# Substitutions in a minibinder against an FMN reductase-like protein

A phenylalanine projects from a strand of the target, with binder strands running along both sides of it. The target is an NADPH-dependent FMN reductase-like domain-containing protein from Actinomycetota, and the binder is a 63-residue miniprotein.

Target sequence: MNETQKASAGNKIEFVLRDYVRELPHYDGDLDINTDTETPPAVVVDFRREMSEAHAIIIGTPEYNYSLPGGLKNVIDWASRPFAKHCLIGRRVGVFGCTPGERGGKAAVEYLRNIVPLLGATLIGPELLFPKINSLITPDGLLDASVLSPLAELANELAQ

Starting binder: SSGELKKFIMISPFPLNPDELKFTVELNEEEVLAIIMRRKEENVYELDIYKVPKEEAEEVLAR

Co-folded model of the target and the binder:
Amino acid sequence: MNETQKASAGNKIEFVLRDYVRELPHYDGDLDINTDTETPPAVVVDFRREMSEAHAIIIGTPEYNYSLPGGLKNVIDWASRPFAKHCLIGRRVGVFGCTPGERGGKAAVEYLRNIVPLLGATLIGPELLFPKINSLITPDGLLDASVLSPLAELANELAQ
Amino acid sequence: SSGELKKFIMISPFPLNPDELKFTVELNEEEVLAIIMRRKEENVYELDIYKVPKEEAEEVLAR
């Protein structure tokens, strides 16, 4: 029970990669109806349930115009409703940035790290910026250790 | 082991390509994280993360 196998048993994590940016409609308060007889679009209901069931959320972002992409902001807009009862409250969240250029997502990551706690989530981990990301990915899609190591440390911290 | 699987959702531009990836991350002079990542489905991956002494990492990753 306490041999190497049991002592080495750490965190077992199932990552589900989701492209909510492409899946969710543009936020529309007229569609965000939470009554006894009406619900938001089915994709939003599923999204909010999936997010609520996750132990942790990891948000990776590029940087567009010194900010996060509009589509990612749209995901957050849907995630932050209904008020005071949404899927981000109490949720463990980690954030990282990656860009082809030198910024590594600095402005987008700073923005996210500021709003995540304001939405009631628990922000976990350090500021993680990965500039020049294309030079750190092989043609087969393997990430360099300089990216894998900090992300694995983040995942381990989020799993606590 | 608790046997508890923790589900993470990752909103990320990174495609993961290999069906299995094994590597270590140094924590300090004595310890590493030994990570085994396996694809279960096209967009679903399972990670096993072990915190072990450096000298035990090779054995853990061989499992």
């Amino acid at each position: 029970m306490n041999e190497t196998q049991k002592a080495s048993a750490g965190n077992k994590i199932e990552f589900v990669l989701r492209d909510y940016v492409r899946e969710l409609p543009h936020y529309d308060g007229d569609l965000d109806i939470n009554t006894d007889t009406e619900t938001p679009p089915a994709v939003v209901v599923d999204f909010r349930r999936e997010m609520s069931e996750a132990h942790a959320i990891i948000i990776g972002t590029p940087e567009y115009n010194y900010s996060l992409p509009g589509g990612l902001k749209n995901v957050i807009d849907w995630a932050s409703r209904p008020f005071a009862k949404h899927c981000l409250i109490g949720r463990r969240v980690g954030v990282f940035g990656c860009t082809p250029g030198e910024r590594g997502g600095k402005a987008a990551v700073e923005y996210l790290r500021n709003i995540v706690p304001l939405l009631g989530a628990t922000l976990i981990g350090p500021e993680l910026l990965f500039p020049k990301i294309n030079s750190l990915i092989t043609p087969d899609g393997l990430l360099d250790a300089s990216v894998l190591s900090p992300l694995a440390e983040l995942a381990n911290e989020l799993a606590q | 082991s608790s046997g508890e699987l923790k589900k993470f959702i990752m909103i990320s531009p990174f495609p993961l390509n290999p069906d299995e990836l094994k590597f270590t991350v140094e924590l300090n002079e004595e310890e590493v994280l030994a990570i085994i990542m396996r694809r279960k489905e096209e967009n679903v991956y399972e990670l096993d993360i072990y915190k072990v002494p450096k000298e035990e990492a090779e054995e853990v990753l061989a499992r």

That phenylalanine is target Phe15. The binder's first and fourth strands pair with the target through backbone hydrogen bonds, while its second and third rest against a target helix. All structures here are predicted, and every change in binding is computed from them rather than measured.

Each variant is compared with its parent, the best design so far, and its substitutions are carried forward only where stated. Residues belong to the binder unless marked as the target's.

## Arginine in place of Lys7, asparagine in place of Val52

What do a longer basic side chain and a new amide do? Predicted affinity stays about the same. Arg7 keeps the backbone bond to target His55, adds a salt bridge to target Glu14 and touches target Val16. Asn52 loses a faint contact with target Ser8. An added salt bridge does not guarantee a gain.

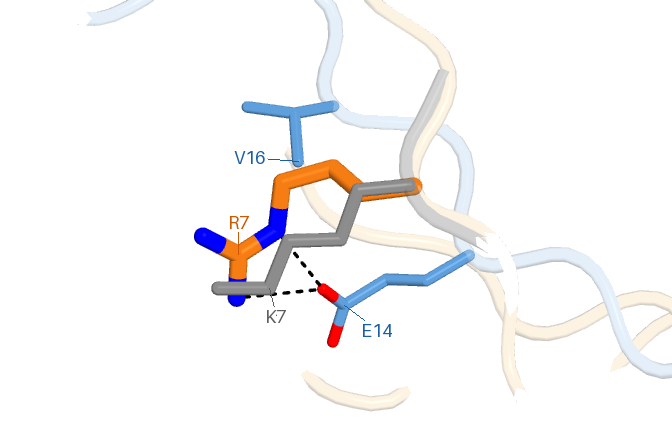
Arginine in place of Lys7 near target Glu14 and Val16, with the old side chain gray, the new one orange and target residues blue. These views use one predicted model apiece and draw its polar contacts as dashes; the discussion ignores those that don't recur across predictions.

## Asparagine in place of both Val25 and Lys40

Can one amide stand in for both a hydrophobic and a charged residue? This variant comes out far behind in the prediction. Val25 lies against target Ser149 and Glu153, and Lys40 forms a salt bridge with target Glu14. The variant cannot be placed reliably on the target, so neither substitution can be singled out.

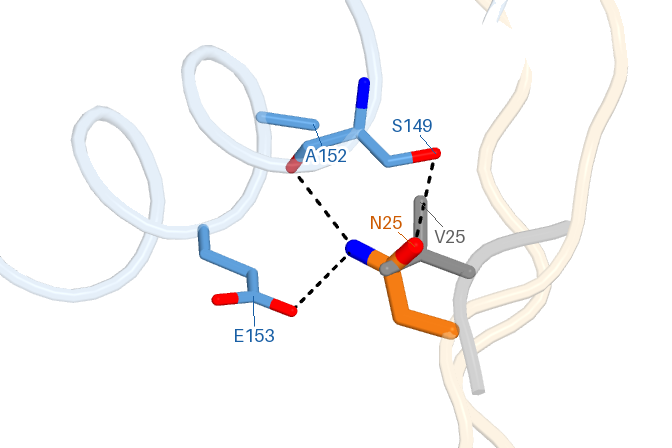
Asparagine in place of Val25, with target Ser149, Ala152 and Glu153.

## Phenylalanine in place of Tyr45 and Leu47, glutamine in place of Lys51

How does the fourth strand take these substitutions? Computed binding is essentially unchanged. Phe45 still touches target Leu17, Phe47 still touches target Phe15, and both keep their backbone bonds. Position 51 only grazes the target either way. The phenylalanines appear to do the same nonpolar work as their predecessors.

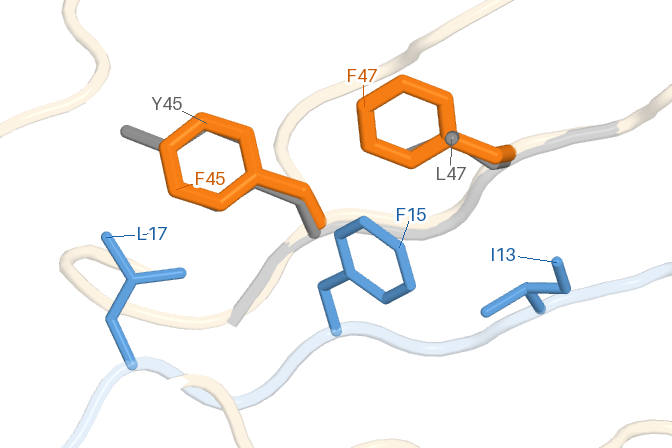
Phenylalanine in place of Tyr45 and Leu47, with target Ile13, Phe15 and Leu17.

## Leucine in place of Phe14

What happens when a loop trades a ring for a branched chain? Predicted affinity increases greatly, and this variant becomes the parent. Leu14 retains the contacts with target Phe96, Cys98 and Ile133 and also reaches target Leu143, while neighboring Pro15 meets target Ile137. The smaller side chain probably lets the loop settle more closely into this hydrophobic patch.

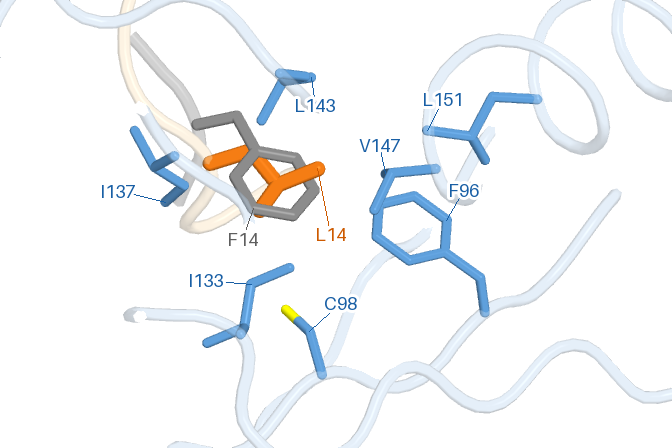
Leucine in place of Phe14, among target Phe96, Cys98, Ile133, Ile137 and Leu143.

## Glutamate in place of Lys6, tryptophan in place of Tyr45

What follows from a reversed charge and a larger ring? The pair is computed to be strongly unfavorable. Glu6 gains a hydrogen bond to target His55 but gives up lysine's packing and hydrogen bond with target Ala159. The ring at position 45 shifts from target Leu17 to target Phe15. Either change could be responsible.

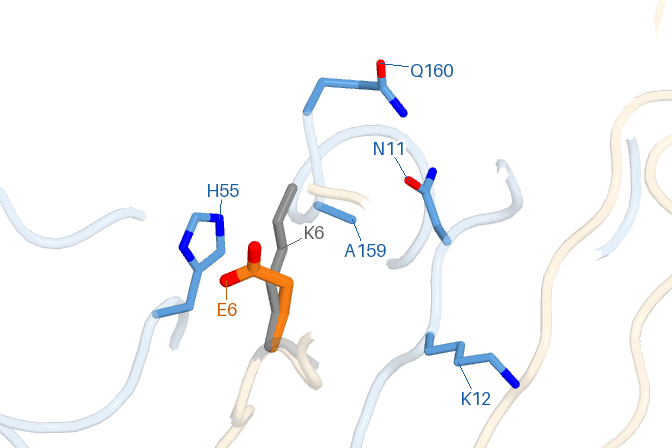
Glutamate in place of Lys6, with target Lys12, His55 and Ala159.

## Glutamine in place of both Ser1 and Asp48

Does it matter if the first residue changes and a strand loses an acid? The prediction barely moves. Position 1 has little contact to lose. Asp48 forms a salt bridge with target Lys12, whereas Gln48 only brushes target Asn11 and Lys12. The bridge seems dispensable, perhaps because water competes for both charges.

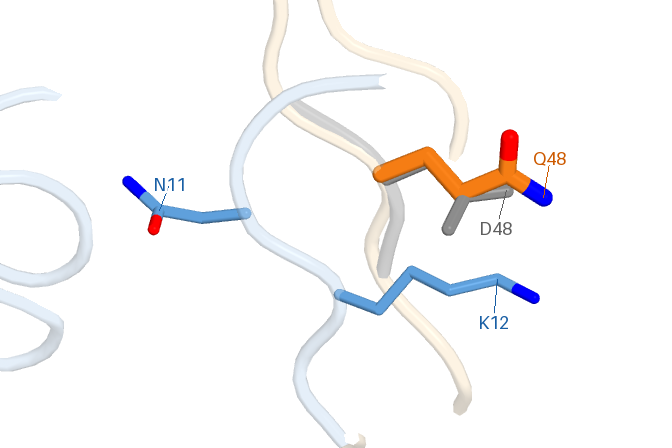
Glutamine in place of Asp48, beside target Asn11 and Lys12.

## Asparagine in place of Ile49

How does a polar side chain of similar size fare here? It is expected to reduce affinity. Asn49 adds hydrogen bonds to the backbone of target Gly10 and Asn11 but loses isoleucine's packing against target Asn156. An amide must shed water to make such bonds, so they may not repay the lost packing.

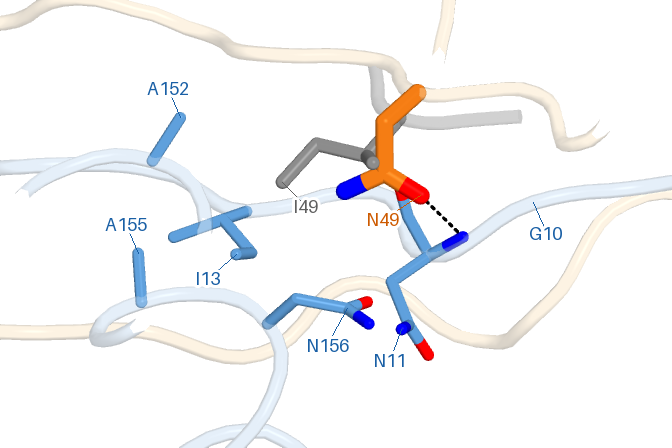
Asparagine in place of Ile49, with target Gly10, Asn11 and Asn156.

## Aspartate in place of Asn43

What if a loop amide becomes an acid? The variant comes out about level in the prediction. Asp43 keeps the backbone pairing with target Leu17, but its side chain cannot donate asparagine's additional hydrogen bond to that residue. That bond apparently contributes little.

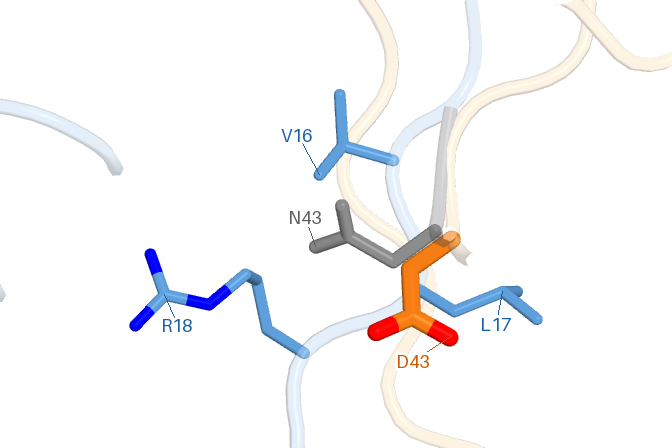
Aspartate in place of Asn43, beside target Val16, Leu17 and Arg18.

## Glutamine in place of Glu31, phenylalanine in place of Met37, serine in place of Pro53

What is the combined effect of these strand substitutions? They are expected to hurt binding. None of the original residues touches the target consistently, and among the replacements only Phe37 grazes target Phe15. Asn43 loses its side-chain hydrogen bond, but that loss is tolerated above. The contacts do not explain this result.

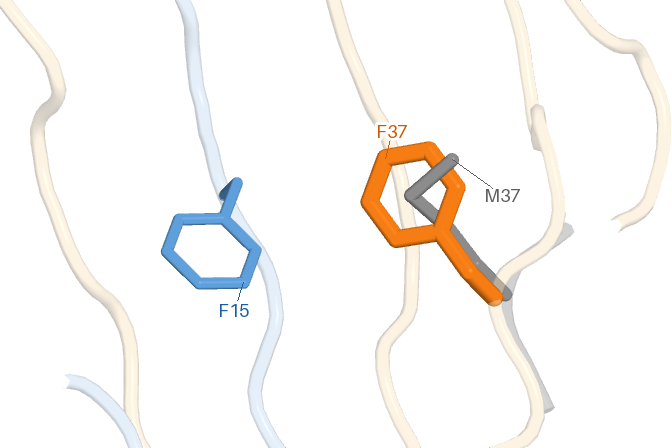
Phenylalanine in place of Met37, near target Phe15.

## Leucine in place of Met10, valine in place of Leu47

How do more compact hydrophobic residues suit the paired strands? This variant comes out ahead in the prediction and becomes the parent. Leu10 stays against target Ile58 and exchanges target Phe15 and Phe96 for target Leu17. Val47 stays against target Phe15, while its packing with target Ile13 passes to Ile49. Valine's preference for strands may help, but the two effects are not separated.

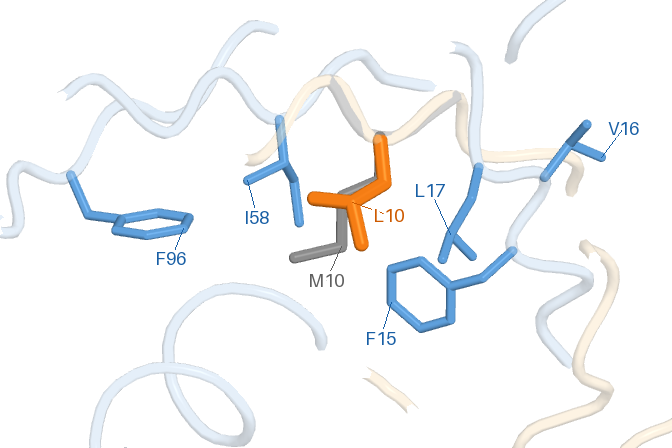
Leucine in place of Met10, with target Phe15, Leu17, Ile58 and Phe96.

## Tyrosine in place of Leu5 and Ile9, histidine in place of Ile49

What happens when three aliphatic side chains become rings? Predicted affinity decreases sharply. Tyr5 keeps leucine's partners, but Tyr9 loses target Tyr20 and Ile57 while gaining target Val16. His49 loses packing with target Ile13, Ala155 and Asn156, along with the strand pairing to target Asn11. Both isoleucine sites may be a poor fit for polar rings.

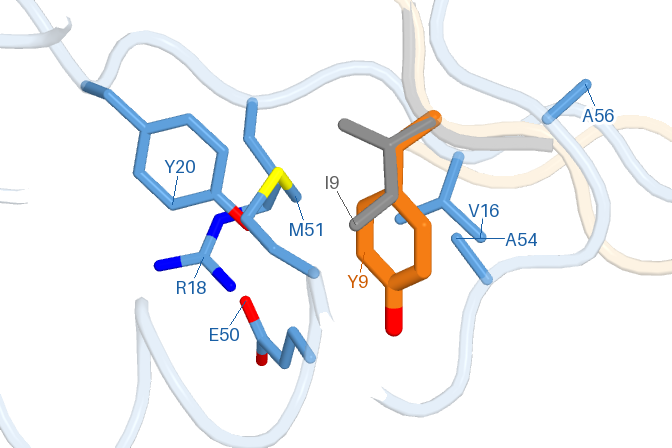
Tyrosine in place of Ile9, with target Val16, Tyr20, Glu50 and Met51.

## Asparagine in place of Ile49, leucine in place of Pro53, aspartate in place of Glu56

How does Asn49 fare in different company? The combination is computed to be very unfavorable. Position 49 gives up packing with target Ile13, Ala155 and Asn156. Leu53 makes no lasting contact, and Asp56 preserves a salt bridge with target Lys6. The lost packing plausibly contributes, as may repulsion from Glu59, which now approaches target Glu3.

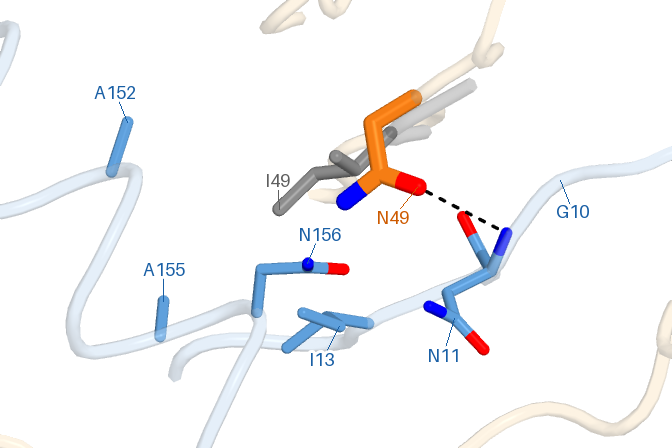
Asparagine in place of Ile49, with target Asn11, Ile13, Ala155 and Asn156.

## Leucine in place of Glu4, phenylalanine in place of Leu5, valine in place of Ile35

What comes of a more hydrophobic opening loop and a trimmed third strand? Together they are expected to enhance affinity, and all three substitutions enter the parent. Leu4 only skims target Lys12, as glutamate does. Phe5 covers the same target Lys12, Ile13 and Glu14, and Val35 eases away from target Ala152. The ring may cover the strand more fully, but the contacts reveal no clear cause.

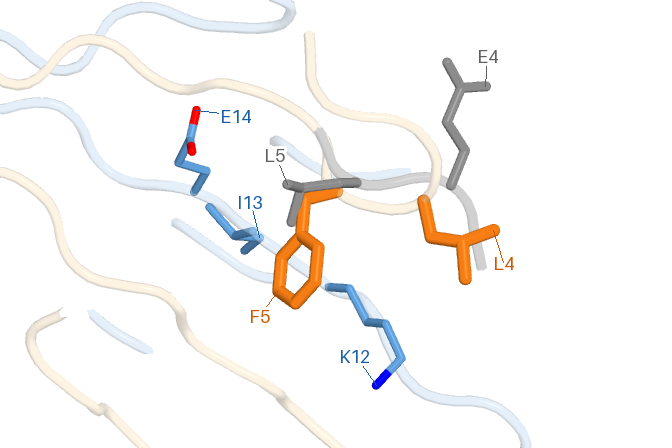
Phenylalanine in place of Leu5 and leucine in place of Glu4, along target Lys12, Ile13 and Glu14.

## Serine in place of Leu14

What if this loop residue shrinks further and turns polar? The variant falls far behind in the prediction. Ser14 holds none of leucine's contacts with target Phe96, Cys98, Ile133 and Leu143, and the flanking prolines lose contacts too. Taken with the phenylalanine result, this suggests that the patch needs a hydrophobic side chain of moderate size.

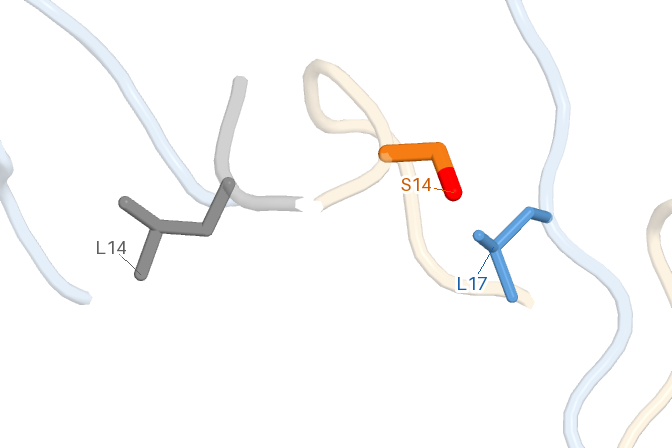
Serine in place of Leu14, with the old binder laid onto the new pose and target Leu17 drawn.

## Tyrosine in place of Ile9, aspartate in place of Asn43

How do these two familiar substitutions behave together? Predicted affinity decreases. Tyr9 again trades target Tyr20 and Ile57 for target Val16, and Asp43 again drops a hydrogen bond to target Leu17. Since Asp43 alone is neutral in an earlier parent, tyrosine is the likelier cause, though it is never tested alone.

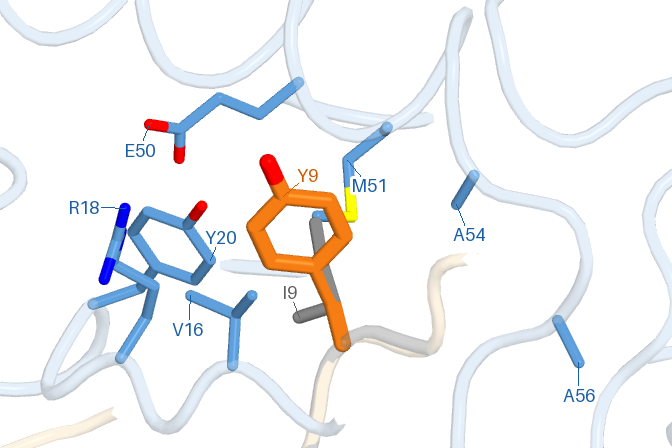
Tyrosine in place of Ile9, among target Val16, Arg18, Tyr20 and Ala54.

## Leucine in place of Val47, alanine in place of Val52 and Arg63

What does restoring leucine do when two other side chains are shortened? The set is expected to hurt binding. Leu47 regains packing with target Ile13, but the alanines lose Val52's contact and Arg63's light touch with target Ala7. The cost could lie in that lost hold or in leucine's fit.

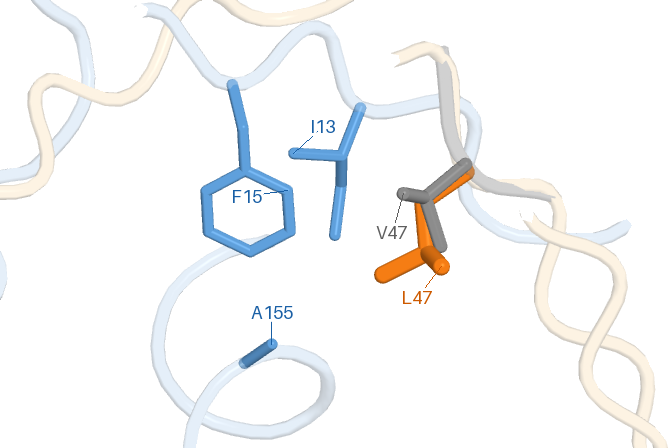
Leucine in place of Val47, with target Ile13, Phe15 and Ala155.

## Serine in place of Lys6, phenylalanine in place of Ile11

How does the first strand respond to less bulk at one end and more at the other? Computed affinity drops steeply. Phe11 keeps target Tyr20 and adds target Met51, Ile57, Ile59 and Val75, while Ile9 loses target Tyr20. Ser6, like Glu6, lets go of target Ala159. That loss, or crowding by the ring, may outweigh the added packing.

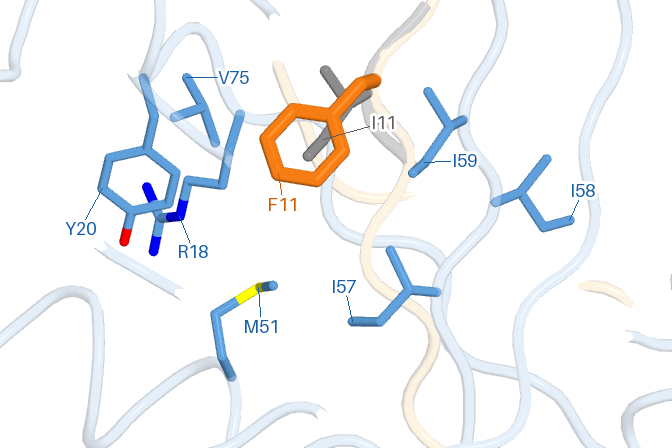
Phenylalanine in place of Ile11, with target Tyr20, Met51, Ile57, Ile59 and Val75.

## Tyrosine in place of Val47

Does a phenol ring suit this strand position? It is expected to reduce affinity greatly. Tyr47 keeps both the backbone bond to target Ile13 and the packing with target Phe15, so the contacts offer no explanation. Phenylalanine is tolerated here in an earlier combination, which argues against bulk alone. The hydroxyl may be poorly accommodated, or this parent may leave less room.

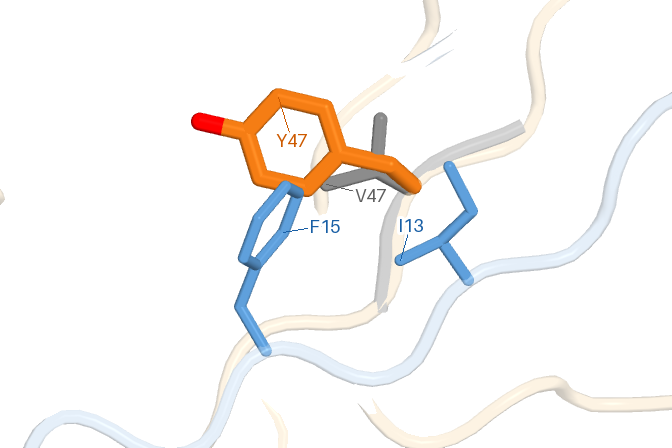
Tyrosine in place of Val47, beside target Ile13 and Phe15.

## The resulting design and the target's preferences

The best design overall is: SSGLFKKFILISPLPLNPDELKFTVELNEEEVLAVIMRRKEENVYEVDIYKVPKEEAEEVLAR

It carries Leu4, Phe5, Leu10, Leu14, Val35 and Val47. It comes out far ahead of the start in the prediction, and its interface is modelled with confidence.

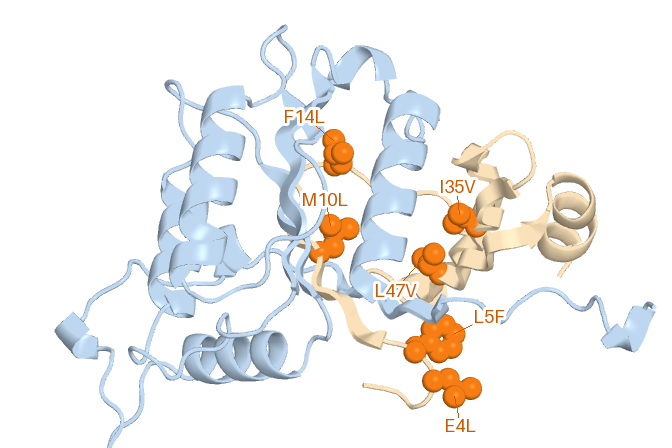
The whole final complex, with the target pale blue, the binder pale orange and side chains that differ from the start as orange spheres.

The predictions favor a binder whose first and fourth strands pair with the target's backbone and pack nonpolar side chains against it. Phe8, which is never varied, and Val47 meet target Phe15, while Ile9 and Ile11 meet target Tyr20. The clearest preference is for leucine at position 14, against the patch around target Phe96. Compact hydrophobic residues are also favored at positions 9, 47 and 49. Leu10, Leu4, Phe5 and Val35 have support only in combinations, as does keeping Lys6 within reach of target Ala159.

The predictions argue against serine at 14, asparagine at 49 and tyrosine at 47. With less certainty, they discourage rings at 9 and 11 and the joint replacement of Val25 and Lys40. The salt bridges at 7 and 48 and the side-chain hydrogen bond at 43 seem to matter little, so well-fitted nonpolar packing is the first thing to preserve.